# Editing a nanobody against a ribonuclease P protein

The starting design is a 119-residue nanobody (VHH) directed at the ribonuclease P protein component of a Bacillota bacterium.

Target: MEKIERLRKNEQFRRVFKSGKAFVGNKIVVYALENALSYSRVGITVSRKLGGAVERNQLKRIVREAWRAHEGELRKGFDLVLAPRMKAKTASFREISCELQQLLVKGNIIEIVARDGEKSDTAQEGKG

Starting design: EVQLVESGGGVVQPGGSLRLSCAASGSITNVLLMAWYRQAPGKQRELVALIFDNGSTESADSVKGRFTISRVNAKDTVYLQMNSLRPEDTALYYCYMQRLRGRRGVRYWGQGTLVTVSS

The predicted pose of the binder on its target:
Amino acid sequence: MEKIERLRKNEQFRRVFKSGKAFVGNKIVVYALENALSYSRVGITVSRKLGGAVERNQLKRIVREAWRAHEGELRKGFDLVLAPRMKAKTASFREISCELQQLLVKGNIIEIVARDGEKSDTAQEGKG
Amino acid sequence: EVQLVESGGGVVQPGGSLRLSCAASGSITNVLLMAWYRQAPGKQRELVALIFDNGSTESADSVKGRFTISRVNAKDTVYLQMNSLRPEDTALYYCYMQRLRGRRGVRYWGQGTLVTVSS
Repeated sequence: MEKIERLRKNEQFRRVFKSGKAFVGNKIVVYALENALSYSRVGITVSRKLGGAVERNQLKRIVREAWRAHEGELRKGFDLVLAPRMKAKTASFREISCELQQLLVKGNIIEIVARDGEKSDTAQEGKG
Repeated sequence: EVQLVESGGGVVQPGGSLRLSCAASGSITNVLLMAWYRQAPGKQRELVALIFDNGSTESADSVKGRFTISRVNAKDTVYLQMNSLRPEDTALYYCYMQRLRGRRGVRYWGQGTLVTVSS
């Protein structure tokens, strides 16, 4: 199962809020609930108090893009809800991406590993 | 483009200390995290310690209290202070960095520095 599915129904979100663990940062909260499935599901919710529809959609897009960098490292079997906080409105993409990653690692939701055999952009030898 | 160069490896007796350093080539912007991994012969590469750009750190349970990761912001250099070394710490130690280019994460690995702890 390569693809991660989206949480779509209000019931799914509500269950994560009610029964999941919260990992709270200054700019974003990650709610995580183990789901007993062979795959994970991810939803993003933006509170109405964070702005009008245009503002909320922009923030949702930023959070989704920050999440995209980590989805390949996601452990299976989680329902996740990503919820930006007020400070996310004035945070840079880097700040949001960094905090999201920190919370995901803290919750043991992702694993930062080098399994891919992906070539590095490092120099060969030549340290002076 | 970006190059990571480790140094500070060597041979040390059990109970000894070493300090590894990793320097990135040029000035590096938009760093998300830096980390040290290690790989012992016949084992999988494992995370040792990491430091996020906001200064938060995480360490593997096997090295907590003995190893400290730190970073000097002005130099884009990360250190691993290794104290109370054990034979089980013998491994090739790799520097790792993740940064943003635009809104995509990019990952870099060093070539490794060998640490041997022998009695």

Numbering is sequential along each chain and follows no antibody scheme. All structures are computed, and every change in binding comes from a model's assessment of the predicted interface, not from measurement.

The nanobody's CDR1 and CDR2 lie along the target helix running through R94, C98, Q101 and V105, while its framework meets the target loop at I112 and A114. Binder D53, R103 and R107 form salt bridges with target R94, E65 and E73, respectively. Each design is made from, and compared with, the best so far, called the reference.

## E58K/Q98N

Here is what E58K/Q98N does to this binder: it raises predicted affinity sharply. In CDR2, E58 only grazes target V105, whereas lysine packs against it and hydrogen-bonds to its backbone. In CDR3, the shorter N98 retains the hydrogen bond to target Q101. The pose shifts, and CDR3 picks up target D121, T122 and A123. Either edit could be responsible, and both enter the reference.

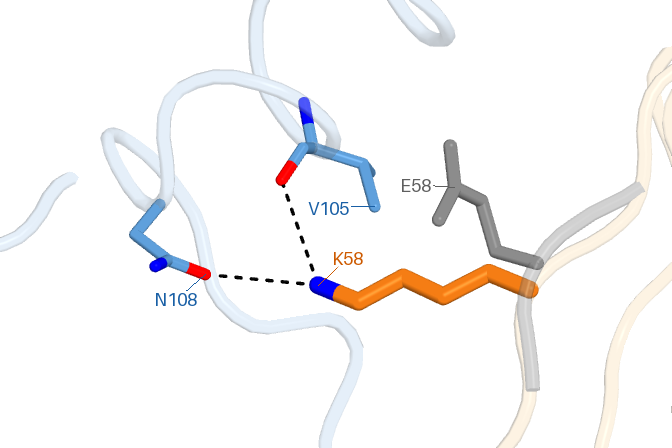
E58K near target V105 and N108, with the old side chain in gray, the new one in orange and target residues in blue. Dashes in these pictures mark polar contacts in a single prediction; some don't hold up in repeat predictions, and the text doesn't count them.

## L32F/D53G

The verdict on L32F/D53G is reduced predicted binding. In CDR1, phenylalanine extends leucine's contact with target S97 and C98 to A69, H70 and Q101. Glycine in CDR2, however, removes the salt bridge to target R94, and binder Y96 leaves target I112. These losses may outweigh the broader packing, and the reference stands.

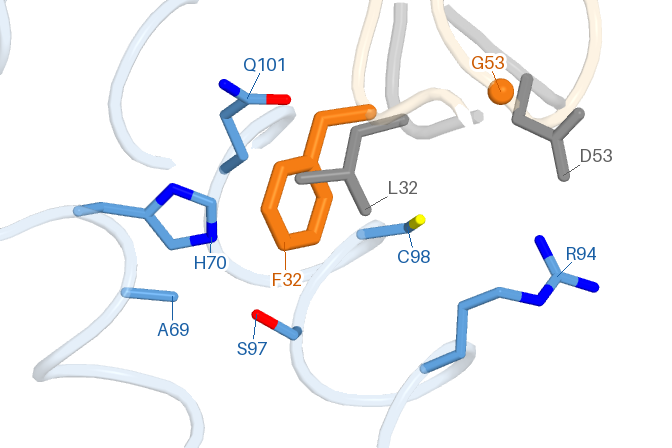
L32F/D53G with target A69, H70, R94, S97, C98 and Q101.

## Y96F/R103S

Variant Y96F/R103S, modelled against the target, shows a large loss in affinity. In the reference, these CDR3 residues rest on target I112 and F93, respectively. The edits remove a hydroxyl and a long, charged side chain, but the variant has no reliable pose to show which matters. Neither is kept.

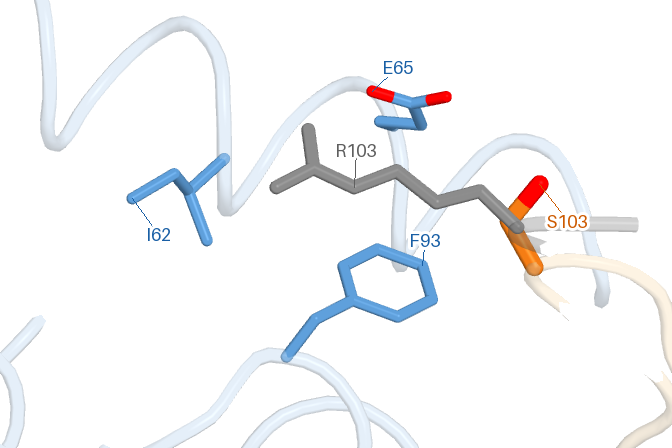
R103S with target I62, E65 and F93.

## N30S/L50W

Introducing N30S/L50W brings a steep decline in predicted binding. N30 in CDR1 lies against target R94, while L50 in CDR2 only brushes target I112. Serine may be too short or tryptophan too bulky, but the model cannot place this variant with confidence. Both edits are dropped.

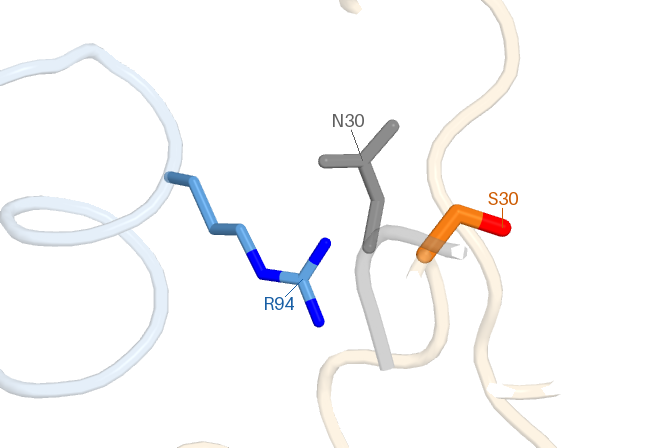
N30S beside target R94.

## L32F/G105L

L32F/G105L raises the binder's predicted affinity. F32 covers target R94 and Q101 as well as S97 and C98. In CDR3, leucine packs on target A69, which glycine scarcely reaches. Binder N30 gains a hydrogen bond to target R94, although binder N54 loses one to target Q102.

Added nonpolar contact plausibly explains the gain. Since L32F fares worse alongside D53G, its partner edit evidently matters. Both edits join the reference.

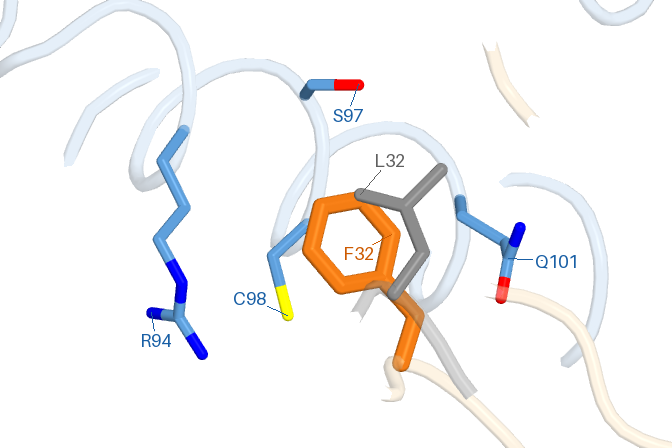
L32F with target R94, S97, C98 and Q101.

## N54L/N98G

For N54L/N98G, the verdict is greatly reduced predicted binding. Both asparagines make only marginal contact in the reference, N54 with target Q102 and N98 with target Q101 and I112. Those contacts do not explain the loss, and no dependable pose emerges. Glycine might loosen CDR3. The reference is unchanged.

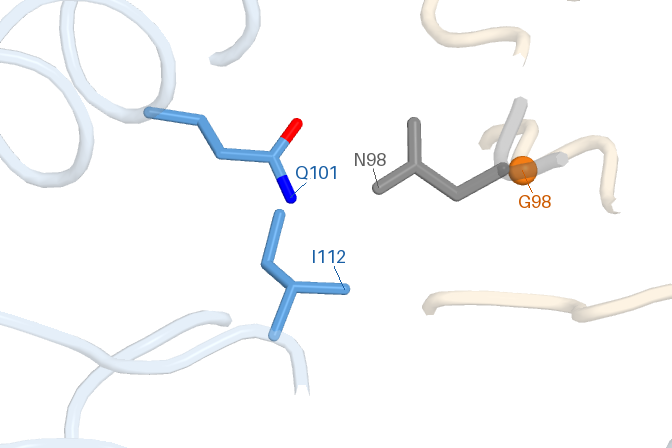
N98G with target Q101 and I112.

## R103H/R104G

Modelled against the target, R103H/R104G loses affinity. Histidine preserves arginine's packing on target E65 and F93, but glycine gives up the contact with target E125. Removing positive charge from CDR3 near these glutamates may weaken the attraction. The pair is set aside.

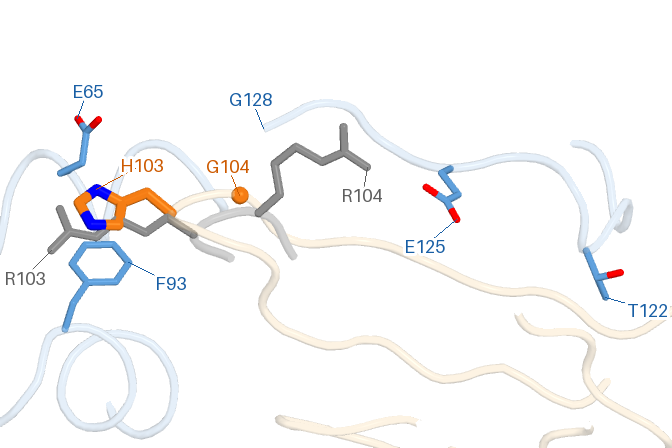
R103H/R104G with target E65, F93, T122, E125 and G128.

## F32N/R107H

Introduce F32N/R107H and predicted binding declines steeply. N32 touches target C98 and hydrogen-bonds to Q101, but no longer covers R94 or S97. In CDR3, histidine loses arginine's salt bridge to target E73 and its hydrogen bond to the A69 backbone. The pose shifts, and binder Y108 and W109 release target S120. Shorter side chains appear to weaken both sites, and neither edit is retained.

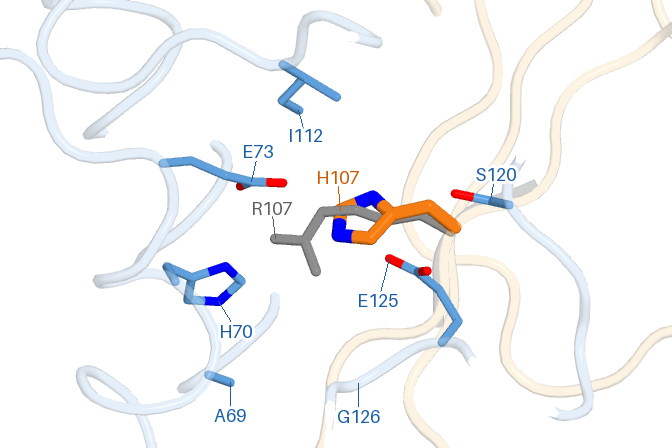
R107H with target A69, H70, E73, I112 and S120.

## L33Y/L50D

L33Y/L50D lowers predicted affinity sharply. In CDR1, tyrosine keeps leucine's contact with target Q101 and adds I112. D50, like the leucine before it, only skims target V105, but binder F52 moves off target V105 and K106. The larger ring may disturb its neighbours, or the new charge may sit poorly by a nonpolar surface. The reference stays.

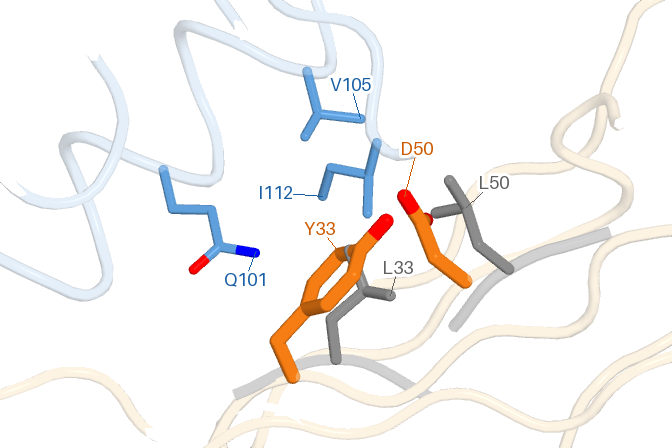
L33Y/L50D with target Q101, V105 and I112.

## F32N/R103Y

The predicted verdict on F32N/R103Y is much weaker binding. Of the target residues under F32, asparagine keeps only C98. Y103 still packs on target F93 but loses E65. Both designs containing F32N fare badly, which suggests that the ring's coverage matters, though neither isolates it. The edits are discarded.

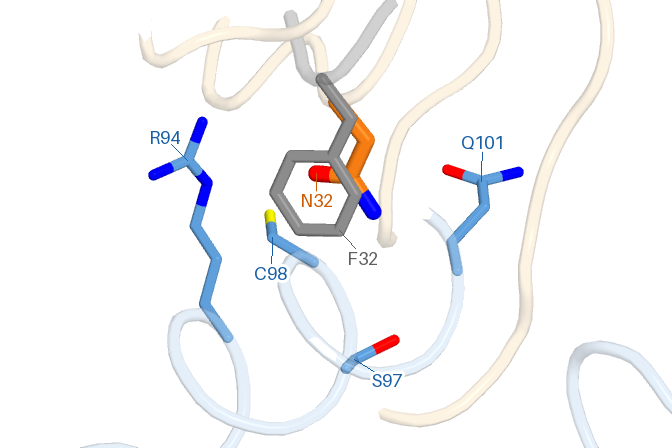
F32N with target R94, S97, C98 and Q101.

## D53E/Y96Q

Variant D53E/Y96Q shows a large loss in computed affinity. Glutamate maintains the salt bridge to target R94, while glutamine largely gives up tyrosine's packing on target I112. The pose shifts and the contacts with target S120 disappear. The missing ring is a plausible cause, although the longer acid could also displace the binder. Neither edit is carried forward.

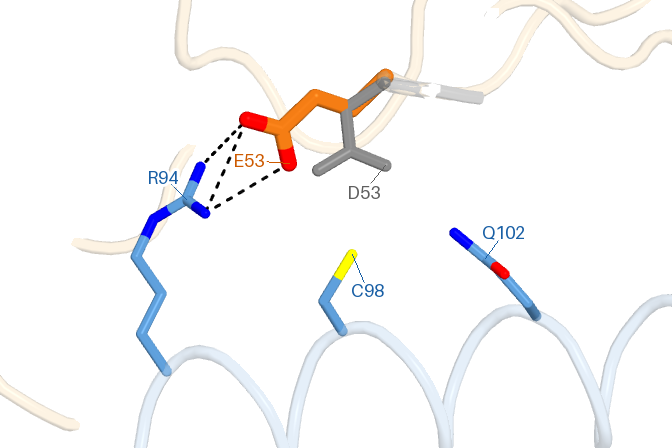
D53E with target R94, C98 and Q102.

## L100K/R107M

With L100K/R107M comes a steep decline in predicted binding, and no trustworthy pose. In the reference, L100 in CDR3 packs on target F93 and R94, so lysine would put a positive charge beside an arginine. Methionine cannot reproduce the salt bridge from binder R107 to target E73. Either could be costly, and the reference holds.

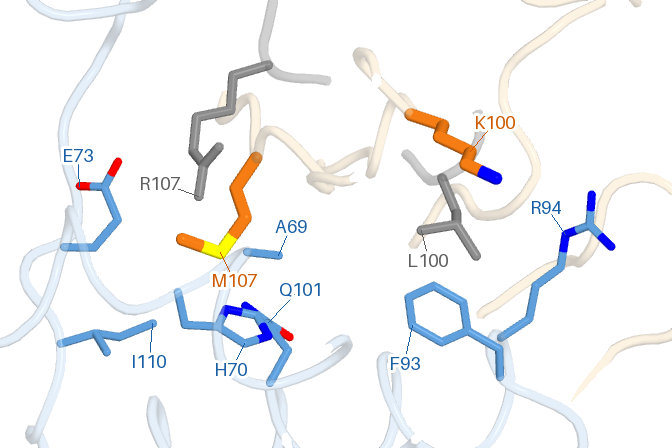
L100K/R107M with target A69, H70, E73, F93 and R94.

## L33R/Y108I

The effect of L33R/Y108I is to lower predicted affinity. R33 stays against target Q101, adding a hydrogen bond to it and a salt bridge to target E73. In CDR3, isoleucine loses most of tyrosine's contact with target S120. The pose shifts, and binder K58 loses its bond to the target V105 backbone. The new polar contacts apparently fail to compensate, so the pair is dropped.

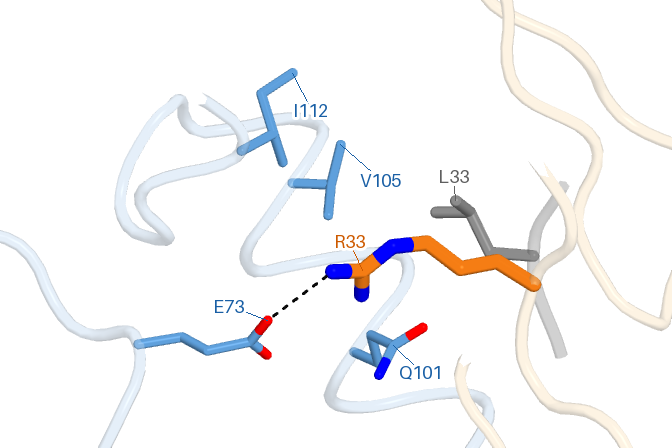
L33R with target E73, Q101, V105 and I112.

## F32V/N98Q

The verdict on F32V/N98Q is weaker predicted binding. Restoring glutamine at binder position 98 recovers a hydrogen bond to target Q101, but valine reaches only target C98. Binder K58 also loses its hydrogen bond to the target backbone. The result again suggests that position 32 benefits from size. The reference remains.

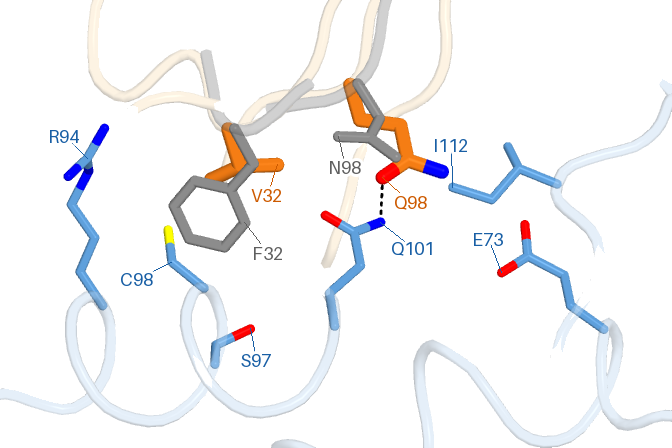
F32V/N98Q with target E73, R94, S97, C98, Q101 and I112.

## D53A/R107Q

Against the target, D53A/R107Q shows a loss in modelled affinity. The neutral replacements remove the salt bridges to target R94 and E73, leaving only glancing contacts. The pose shifts away from the contacts with target S120. Lost charge pairing is a likely explanation, and neither edit is kept.

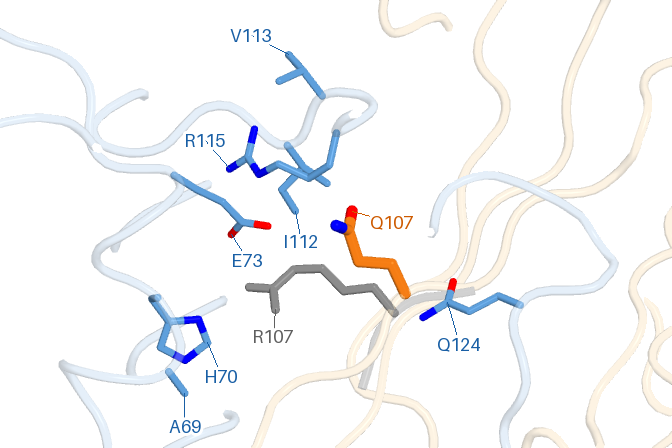
R107Q with target A69, H70, E73, I112 and Q124.

## N54E/R107S

Introducing N54E/R107S gives a decline in predicted binding. Where asparagine only grazes target Q102, glutamate packs on it and forms a salt bridge with target K106. Serine, however, reaches neither target E73 nor A69, and the contacts with target S120 are lost. The new bridge seems insufficient to offset this, and the reference is retained.

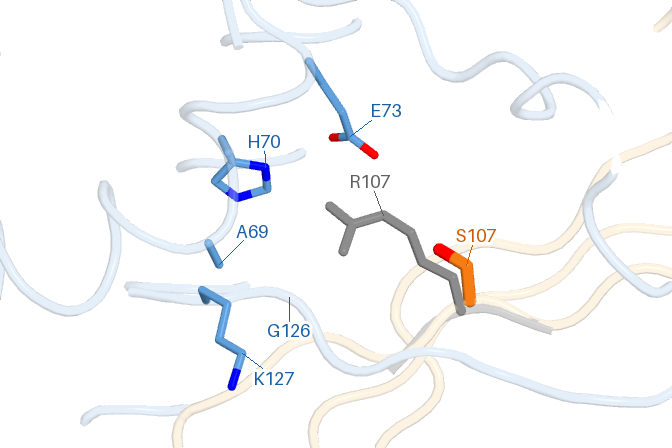
R107S with target A69, H70 and E73.

## N98L/L100N

N98L/L100N sharply lowers predicted affinity. The swap puts leucine near target Q101 and I112, and replaces the leucine on target F93 and R94 with a polar amide. Lost hydrophobic packing would fit the result for L100K too, but without a well-defined pose this remains an inference. Both edits are discarded.

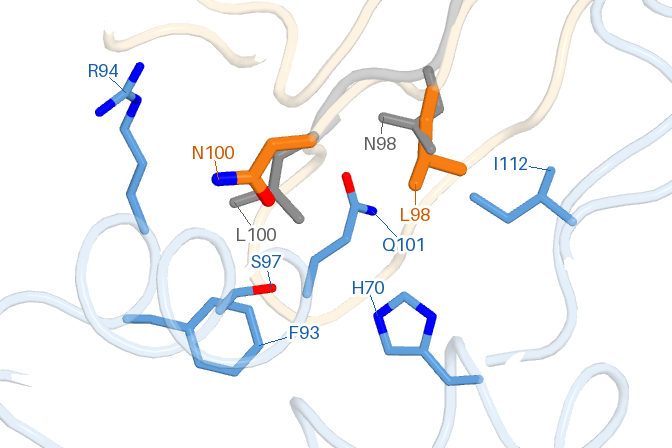
N98L/L100N laid onto the earlier design's pose, with target F93, R94, Q101 and I112.

## F52K/R107H

For F52K/R107H, the verdict is greatly reduced predicted binding. In CDR2, lysine keeps phenylalanine's contacts with target Q102 and V105 but loses K106, perhaps through charge repulsion. H107 hydrogen-bonds to target E73 and makes a backbone bond with target D121, but lacks arginine's salt bridge and its bond to target A69. The reference is unchanged.

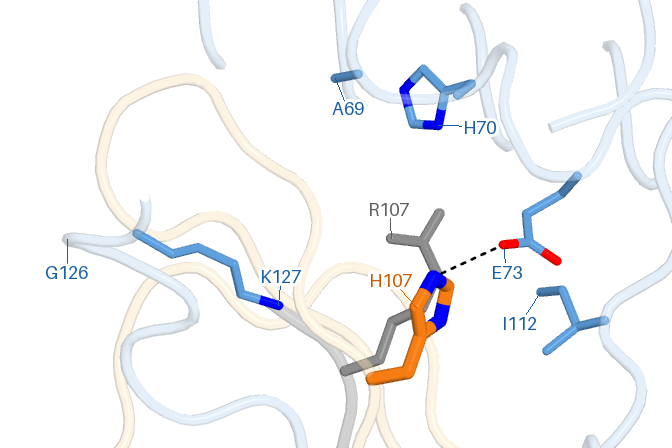
R107H with target A69, H70, E73 and I112.

## L32F/E58K/Q98N/G105L

The best design overall carries L32F/E58K/Q98N/G105L. Its predicted binding is far better than that of the start, and the model has moderate confidence in the interface.

Final design: EVQLVESGGGVVQPGGSLRLSCAASGSITNVFLMAWYRQAPGKQRELVALIFDNGSTKSADSVKGRFTISRVNAKDTVYLQMNSLRPEDTALYYCYMNRLRGRRLVRYWGQGTLVTVSS

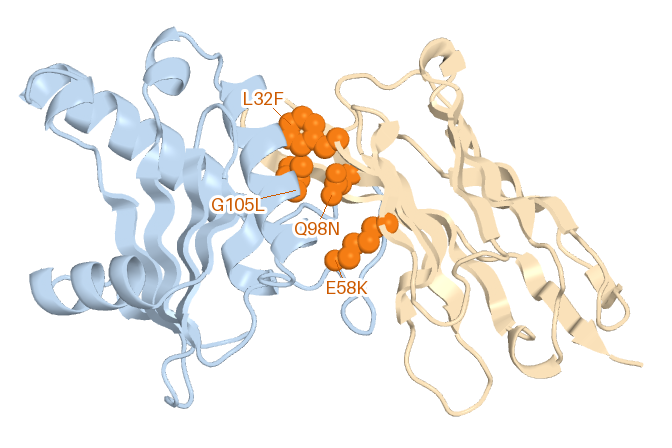
The final complex, with the target in pale blue, the binder in pale orange and the side chains that differ from the start as orange spheres.

Because the edits come in pairs, preferences at single positions are inferred. Along the target helix from F93 to K106, the predictions favor broad nonpolar coverage: phenylalanine at binder positions 32 and 52, and leucine at 33 and 100. Binder L105 extends that packing to target A69, and binder Y96 and W109 hold the target loop at I112 and A114, with Y108 against target S120.

Around this packing, they favor binder D53 opposite target R94, binder R107 opposite target E73, and binder R103 and R104 near target E65 and E125. The preferred design also has lysine at binder position 58, reaching the target V105 backbone, and asparagine at 98.

The predictions weigh against shrinking binder F32, making L100 polar, placing lysine near target R94 or K106, and replacing R107, which accompanies a loss every time. In these designs, a new salt bridge does not make up for established contacts lost elsewhere.